# Fitting a nanobody to Evasin P1183

A tryptophan, the bulkiest of the amino acids, sits on a strand in the binding site of Evasin P1183, a protein from the tick Amblyomma triste. A tyrosine lies along the same strand, with loops, a helix and another strand nearby.

The target sequence: EAPKDDFEYDGGCPFVVLDNGTHVKPAGCSHLCNGAPETLDNIECYNVTEEVAKRMTPGIPYACWLGWCSKGECKRDNRTEVCYRGSEEE

The starting nanobody: QLQLVESGGGLVQAGGSLRLSCTASGSADLMGWFRQGPGKEREFVAVILVSNGNTYYVDSVKGRFTISRDNAKNTLYLQMNSLKSEDTAVYYCAADDPGDDAFERYWGKGTRVTVSS

The two are predicted to dock like this:
């Protein structure tokens, strides 16, 4: 028998990510995948909803508040940086 | 709602300097300058994050342009030095209020900068 995998993180839906010119980070820390919640934890995030991130114009800079994922919530700290919609270039 | 009024554009010889100003009617999380050259799309030039004062520049202007903001006057500046013919464009002041559900960016009417060779 195989070990039970309660959490198949990599097998879910991709999270929306935003790009600061050198790295990508998720927009928020939770979303629905086929009706089921998927969450992130202990990873740096942008404090912005996935819906808002999808409305960003690719290739132009936005003010993006940073935070850390805790149990599906992006807990904002006081850091901001510029980030862009689109992960493939700067 | 948020209104932005630019000034300071004009005709200048290559190697010269200009200072653009933009007065805003209210607060924003990000303010910046964009430009649109002939036949091109509007492109980012420089932005400042209001919360911490950090600045970001497109590579082609680094070391030549300086963005700054006077909080008391709610006025954004762009000091443009060592101007090149490729800097010719209409320069637009921009401001973001990401607190809106629509994530709205506001624009001024633009000020024309022409750099003659």
């Amino acid at each position: 028998e195989a070990p039970k995998d309660d959490f198949e993180y990599d097998g879910g839906c991709p999270f929306v990510v935003l790009d600061n010119g050198t790295h990508v980070k998720p927009a928020g820390c939770s979303h629905l995948c086929n009706g089921a919640p998927e969450t992130l934890d202990n990873i740096e995030c942008y404090n912005v909803t996935e819906e808002v991130a999808k409305r960003m114009t690719p290739g132009i800079p936005y003010a993006c508040w940073l935070g850390w994922c805790s149990k599906g919530e992006c807990k904002r700290d006081n850091r901001t940086e510029v980030c862009y919609r689109g992960s493939e270039e700067e | 709602q948020l209104q932005l009024v630019e000034s300071g554009g004009g005709l200048v010889q290559a190697g010269g300097s200009l200072r653009l100003s933009c007065t805003a009617s209210g607060s924003a999380d990000l303010m910046g300058w964009f430009r649109q050259g002939p036949g091109k799309e509007r492109e980012f030039v420089a932005v400042i994050l209001v919360s911490n004062g950090n600045t970001y520049y497109v590579d082609s202007v680094k070391g030549r342009f300086t963005i700054s903001r006077d909080n008391a006057k709610n006025t954004l500046y762009l000091q443009m030095n060592s101007l090149k013919s490729e800097d010719t464009a209409v320069y637009y002041c921009a401001a973001d209020d990401p607190g809106d559900d629509a994530f709205e960016r506001y624009w001024g009417k633009g000020t024309r900068v022409t750099v003659s060779s």

All structures and effects described here come from computational prediction and assessment of the interface, not from measurement. Residues are numbered sequentially along each chain, without an antibody numbering scheme.

At the start, the nanobody's framework residues Phe34, Phe44 and Val47 cover the target's Ile60–Pro61 loop, and its three binding loops, CDR1 to CDR3, reach the surrounding surface. Each design mutates the best sequence so far, called the parent sequence, and is compared with it.

## 1. Gly99→Asp and Phe103→Gln

Both mutations fall in CDR3. Gly99 has no steady contact, while Phe103 rests against the target's Val52, Met56 and Tyr62. Predicted binding is weaker, and the parent sequence stays. No reliable pose emerges, so the cost could lie in losing the aromatic ring, the flexible glycine, or both.

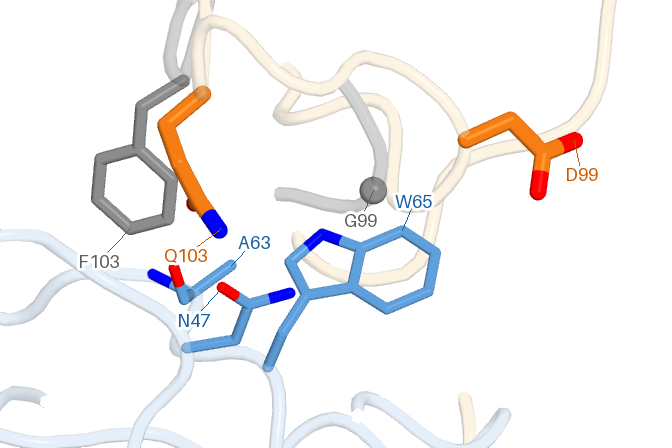
Phe103→Gln and Gly99→Asp near target Asn47, Ala63 and Trp65, with the old binder overlaid on the new pose, old side chains gray, new ones orange and target residues blue. The close-ups each come from a single predicted structure, whose polar contacts are dashed; some don't hold up in repeat predictions, and the text doesn't count them.

## 2. Leu49→Arg and Tyr56→Trp

In the CDR2 region, Leu49 touches the target's Ala63, Glu81 and Val82, and Tyr56 leans on that same valine. The design is predicted to bind far worse and is dropped. Its pose is uncertain, but a long charged chain and a larger ring may fit poorly against these strands.

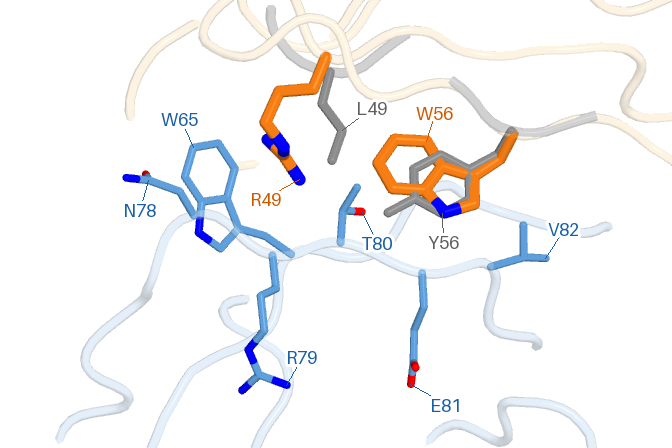
Leu49→Arg and Tyr56→Trp near target Trp65 and Asn78 through Val82, with the old binder overlaid on the new pose.

## 3. Ser51→Ile and Arg105→Trp

Ser51 in CDR2 hydrogen-bonds to the target's Thr80, and Arg105 in CDR3 to the backbone of target Pro61. Predicted binding is about the same, so the parent sequence stands. Ile51 only grazes the threonine, while Trp105 keeps the backbone bond and adds packing on target Ile60. Gains and losses may cancel.

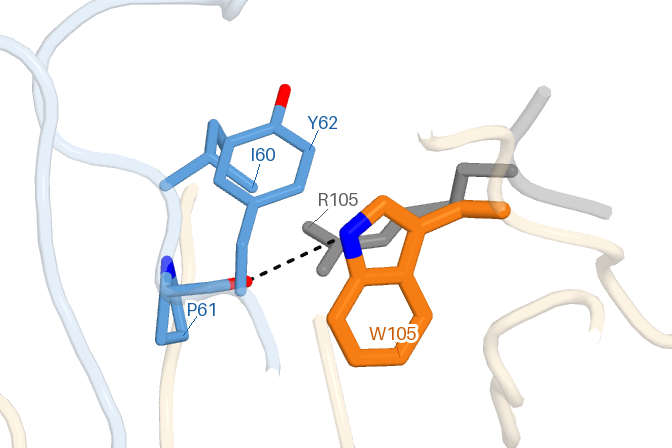
Arg105→Trp beside target Ile60, Pro61 and Tyr62.

## 4. Pro98→Ala and Phe103→Gln

Pro98 in CDR3 makes no lasting contact, and Phe103 lies on the target's Val52, Met56 and Tyr62. Predicted binding is stronger, and this becomes the parent sequence.

Ala98 packs against target Ala63 and Trp65, and Gln103 hydrogen-bonds to target Arg55. Between them, Gly99 and Asp100 gain hydrogen bonds to the target backbone at Ala63 and Thr49, respectively. Removing proline's constraint plausibly lets the loop settle along the strand. Gln103 also appeared in design 1, so it does not guarantee a gain.

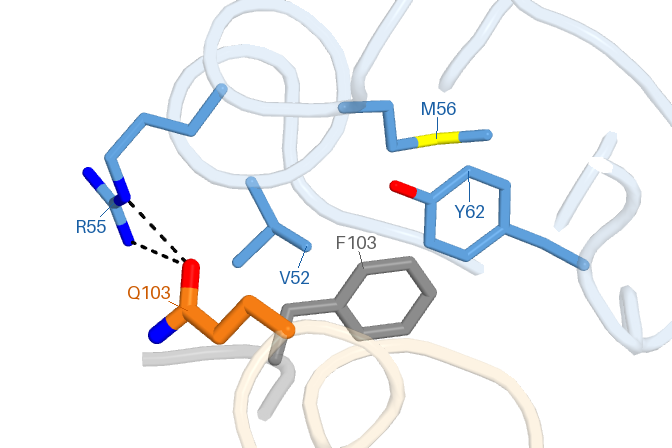
Phe103→Gln among target Val52, Arg55, Met56 and Tyr62.

## 5. Tyr56→Gly, Asp100→Thr and Arg105→Leu

Tyr56 covers target Val82, Asp100 contacts target Val48, Thr49 and Val52, and Arg105 bonds to the backbone of target Pro61. The calculation strongly disfavors the combination, which is discarded. There is no dependable pose to inspect, but disturbing three separate attachments at once may be too much.

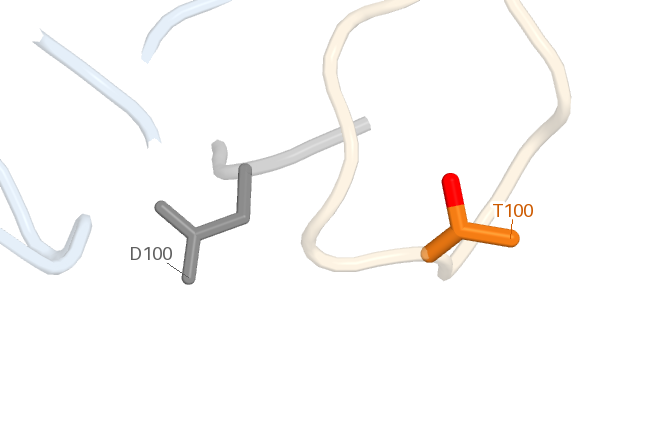
Asp100→Thr, with the old binder overlaid on the new pose and no target residue near enough to draw.

## 6. Asp97→Ile, Asp100→Pro and Ala102→Asp

Within CDR3, Asp97 brushes target Ala63, Asp100 hydrogen-bonds to target Thr49, and Ala102 sits against target Tyr62. Predicted binding is slightly weaker, leaving the parent sequence in place.

Pro100 holds the threonine through backbone hydrogen bonds and packs against target Asn47 and Trp65. However, position 102 leaves the tyrosine, and the binder's Ser51 and Gly99 lose their hydrogen bonds, which may offset the new packing.

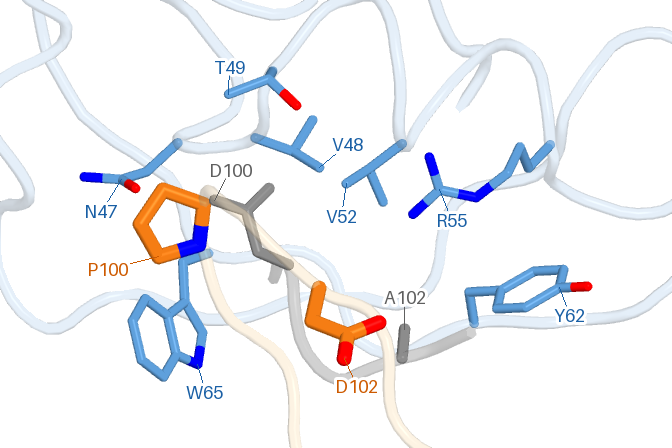
Asp100→Pro and Ala102→Asp with target Asn47, Thr49, Val52, Arg55, Tyr62 and Trp65.

## 7. Ala98→Met

Ala98 nestles against the target's Ala63 and Trp65. With methionine there, the nanobody is predicted to bind far worse, and alanine stays. The pose is unreliable, but this single mutation suggests a space that fits a methyl group and cannot take a long side chain.

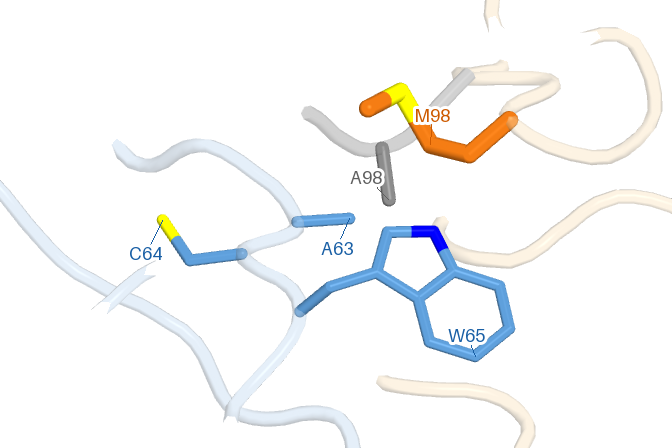
Ala98→Met beside target Ala63, Cys64 and Trp65.

## 8. Ser51→Asp, Ala98→Pro and Gln103→Phe

Ser51 bonds to target Thr80, Ala98 touches target Ala63 and Trp65, and Gln103 bonds to target Arg55. The latter two return to their starting identities. Predicted binding is much weaker, and nothing is kept.

Asp51 preserves its hydrogen bond, but Pro98 loses contact, and the binder's Gly99 and Asp100 give up their bonds to the target backbone. This supports the idea that proline at 98 holds the loop away.

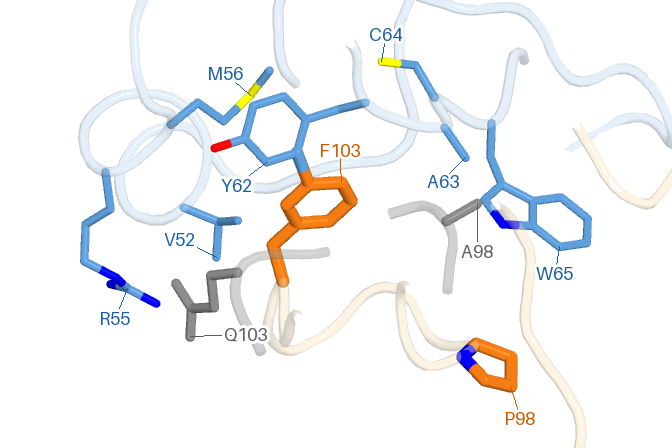
Gln103→Phe and Ala98→Pro with target Val52, Arg55, Tyr62, Ala63 and Trp65.

## 9. Asp96→Leu

Asp96, early in CDR3, only just reaches target Tyr62. The mutation is disfavored by the calculation and set aside. Leu96 does pack on the tyrosine, but Ala98 loses target Trp65, and the binder's Ser51 and Gly99 lose hydrogen bonds. A better local match seems to come at the expense of contacts elsewhere.

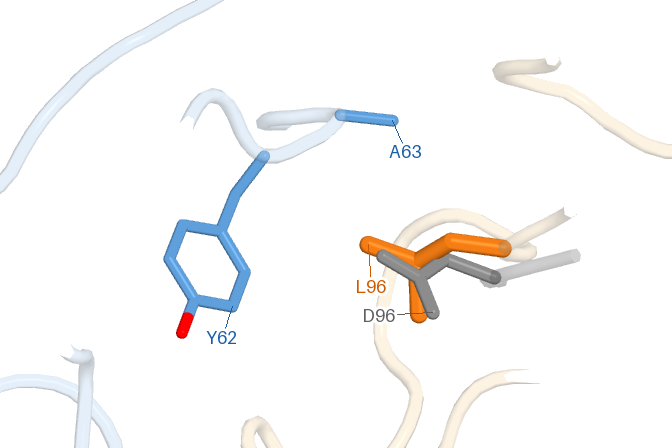
Asp96→Leu beside target Tyr62 and Ala63.

## 10. Asp96→Leu, Gly99→Asp and Asp100→Pro

Asp96 skims target Tyr62, Gly99 pairs with the backbone of target Ala63, and Asp100 bonds to target Thr49. This design is predicted to bind better, and all three mutations carry forward.

Leu96 covers target Tyr62 and Ala63, while Pro100 rests on target Asn47 and bonds to the threonine through its backbone. Asp99 has no steady partner, but Ala98 gains a backbone hydrogen bond to target Trp65, and Gln103 now bonds to the backbone of target Ala63. Each mutation previously appeared in a disfavored design, so their value probably depends on the loop shape they create together.

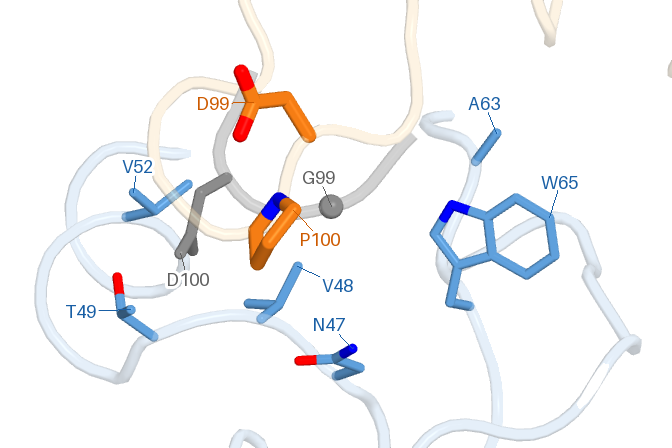
Asp100→Pro and Gly99→Asp with target Asn47, Thr49, Ala63 and Trp65.

## 11. Asp101→Val

Asp101 in CDR3 lightly touches the target's Thr49, Val52 and Arg55. Predicted binding is weaker with valine, so aspartate remains. The Val101 backbone bonds to the arginine, but Leu96 loses target Ala63, and the binder's Ser51 and Ala98 lose hydrogen bonds. The branched side chain may shift the loop unfavorably.

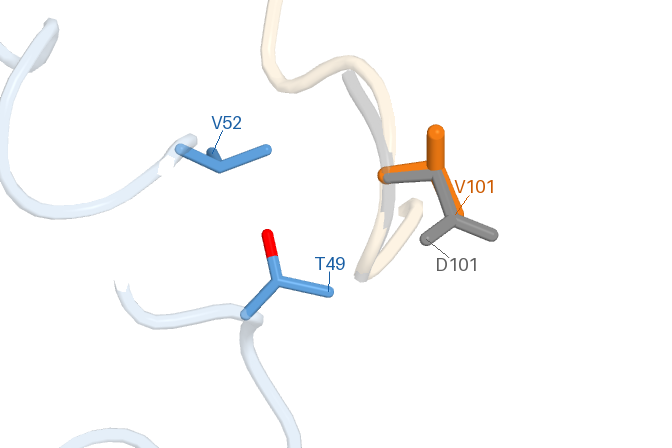
Asp101→Val near target Thr49 and Val52.

## 12. Asp97→Ile and Ala102→Asp

Asp97 now has no stable contact, and Ala102 grazes target Val52 and Arg55. The calculation slightly favors the pair, which joins the parent sequence. Neither new side chain makes much contact. Elsewhere, Leu49 gains packing on target Val82 and Gln103 on target Met56, so the benefit may be indirect.

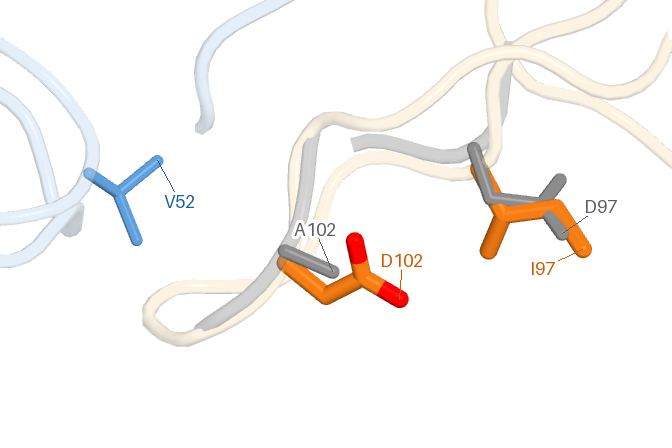
Ala102→Asp and Asp97→Ile with target Val52.

## 13. Leu49→Tyr and Pro100→Ala

The binder's Leu49 lies against target Glu81 and Val82, and Pro100 engages target Asn47 and Thr49. Predicted binding is far weaker, and both mutations are dropped.

Tyr49 adds hydrogen bonds to target Thr80 and Glu81 but leaves the valine, and the binder's Ser51 loses its bond. Ala100 keeps proline's contacts. Either crowding in CDR2 or a looser CDR3 could be responsible.

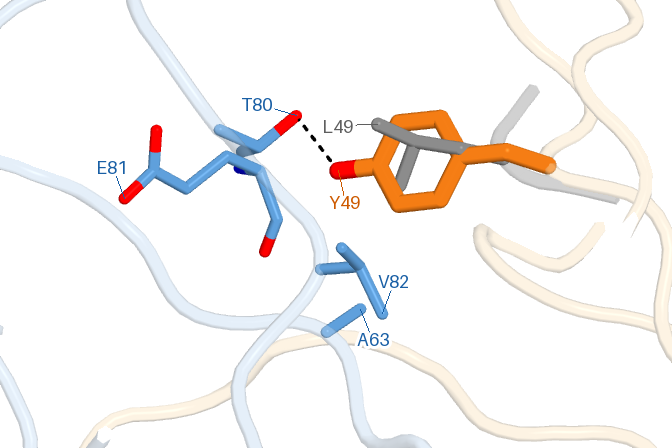
Leu49→Tyr among target Ala63, Thr80, Glu81 and Val82.

## 14. Leu49→Lys and Pro100→Asn

Polar residues now replace the leucine on target Glu81 and Val82 and the proline on target Asn47 and Thr49. The design is predicted to bind much worse and is not kept.

Lys49 hydrogen-bonds to target Thr80 and Asn100 to target Asn47, but the packing at position 49 disappears and Leu96 loses target Tyr62. The new polar bonds apparently cannot repay the lost nonpolar contact.

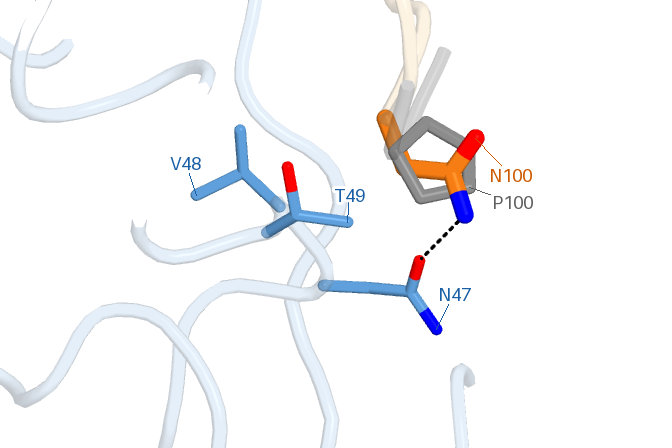
Pro100→Asn beside target Asn47, Val48 and Thr49.

## 15. Asp101→Tyr

Asp101 still sits at the fringe of target Thr49, Val52 and Arg55. Predicted binding is essentially unchanged, and the parent sequence stays. Tyr101 packs on the threonine, perhaps balancing the hydrogen bonds lost by the binder's Ser51 and Ala98. A negative charge does not seem essential here.

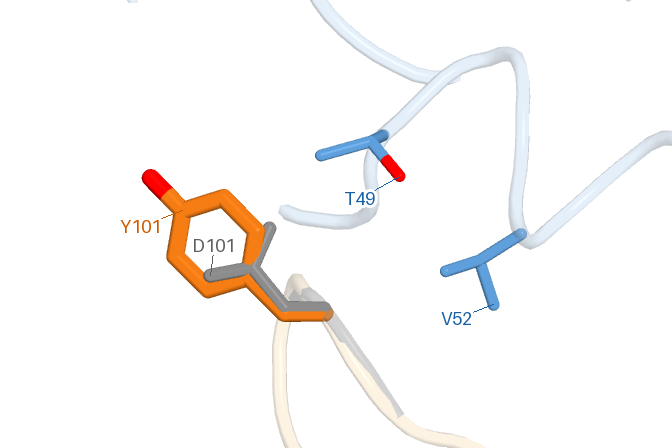
Asp101→Tyr near target Thr49 and Val52.

## 16. Pro100→Leu and Arg105→Val

Pro100 meets target Asn47 and Thr49, while Arg105 bonds to the backbone of target Pro61 and lies along target Tyr62. The pair is heavily disfavored by the calculation and discarded.

Leu100 spreads over target residues 47 to 49 but keeps only part of proline's hydrogen bonding. Val105 hardly reaches the tyrosine, and its side chain cannot donate a hydrogen bond. Either loss could matter.

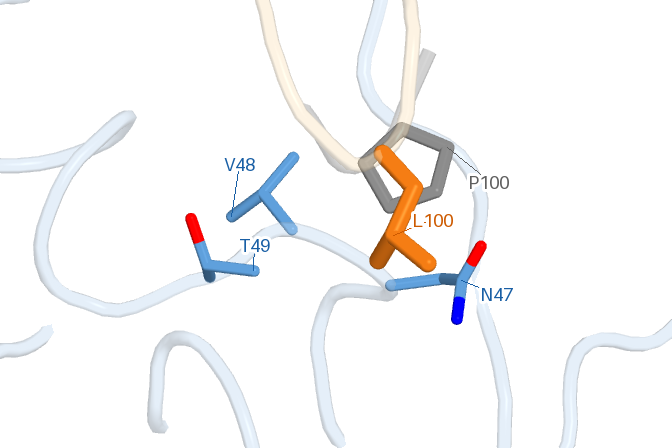
Pro100→Leu beside target Asn47, Val48 and Thr49.

## 17. Leu30→Val and Leu49→Asn

Leu30 in CDR1 touches target Tyr62, and Leu49 covers target Glu81 and Val82. Predicted binding is much weaker, so both leucines stay. Val30 contacts target Ala63 and Val82 in place of the tyrosine, and Asn49 trades its packing for a bond to the backbone of target Thr80. The smaller residues probably cover this surface less well.

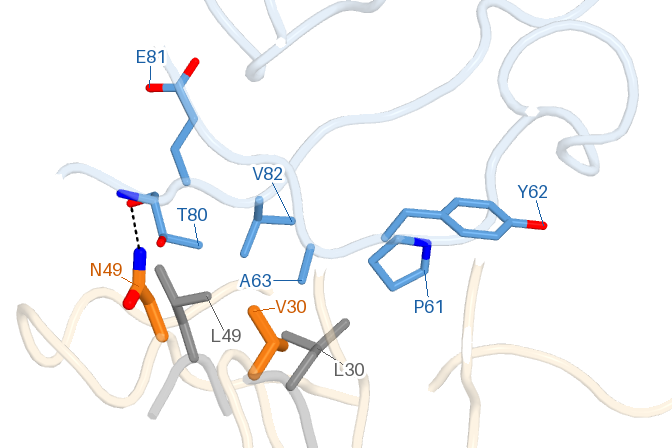
Leu49→Asn and Leu30→Val with target Tyr62, Ala63, Thr80, Glu81 and Val82.

## 18. Gln103→Met

Gln103 lies against target Val52, Met56 and Tyr62 and bonds to the backbone of target Ala63. With methionine, the nanobody is predicted to bind slightly better, giving a new parent sequence. Met103 gives up the hydrogen bond and contacts target Val48, Val52, Tyr62 and Cys64. A flexible nonpolar chain likely suits this greasy patch between helix and strand.

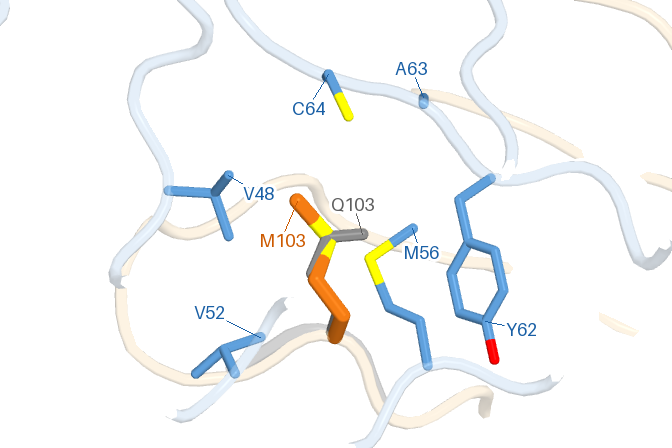
Gln103→Met among target Val48, Val52, Met56, Tyr62, Ala63 and Cys64.

## 19. Leu30→Met, Ser51→Thr and Met103→Trp

Leu30 rests on target Tyr62, Ser51 bonds to target Thr80, and Met103 occupies the patch around target Val48 and Val52. The calculation strongly disfavors this design, and it is dropped.

All three new residues make contact, with Trp103 bonding to the backbone of target Ala63. Yet Ala98 loses its hold on target Trp65, and Pro100 leaves target Asn47. The added bulk may displace CDR3, though no single mutation can be blamed.

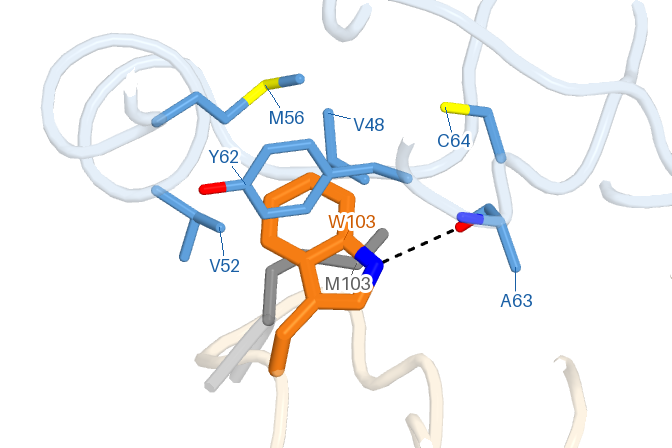
Met103→Trp among target Val48, Val52, Met56, Tyr62, Ala63 and Cys64.

## What this target wants from a binder

The best sequence is design 18, which is predicted to bind far better than the start and has a confidently modelled interface. It carries Asp96→Leu, Asp97→Ile, Pro98→Ala, Gly99→Asp, Asp100→Pro, Ala102→Asp and Phe103→Met, all in CDR3.

The final nanobody: QLQLVESGGGLVQAGGSLRLSCTASGSADLMGWFRQGPGKEREFVAVILVSNGNTYYVDSVKGRFTISRDNAKNTLYLQMNSLKSEDTAVYYCAALIADPDDMERYWGKGTRVTVSS

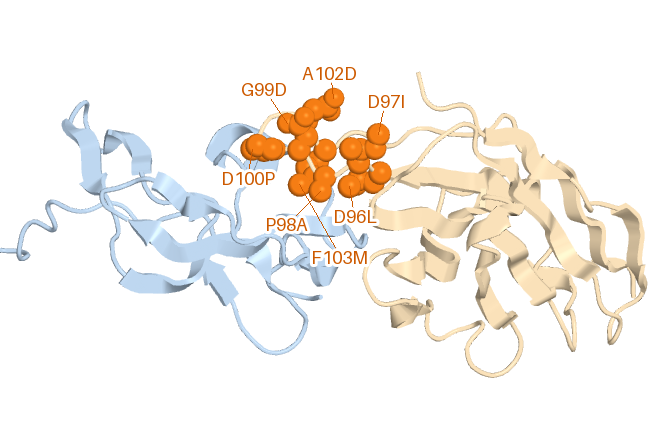
The final complex, with the target pale blue, the binder pale orange and side chains that differ from the start as orange spheres.

The predictions favor a CDR3 that lies closely along the target strand from Tyr62 to Trp65. That means a small alanine at binder position 98, a backbone at 100 placed to hydrogen-bond with target Thr49, and a flexible nonpolar side chain at 103. The binder's Leu96, Asp99 and Pro100 are favored as a set.

Around this loop, the predictions favor keeping Leu30 on target Tyr62, Leu49 and Tyr56 on target Val82, and the hydrophobic framework over target Ile60 and Pro61. Binder position 105 appears to suit a large side chain that can donate a hydrogen bond to the target backbone, while Ser51's bond to target Thr80 seems more expendable.

The clearest thing to avoid is a long side chain at binder position 98. Proline there, replacements for Leu49, aliphatic residues at 105 and tryptophan at 103 are also suspect, although each is disfavored only in company with other mutations. Extra hydrogen bonds are generally a poor trade in these predictions when they cost nonpolar packing or unseat CDR3.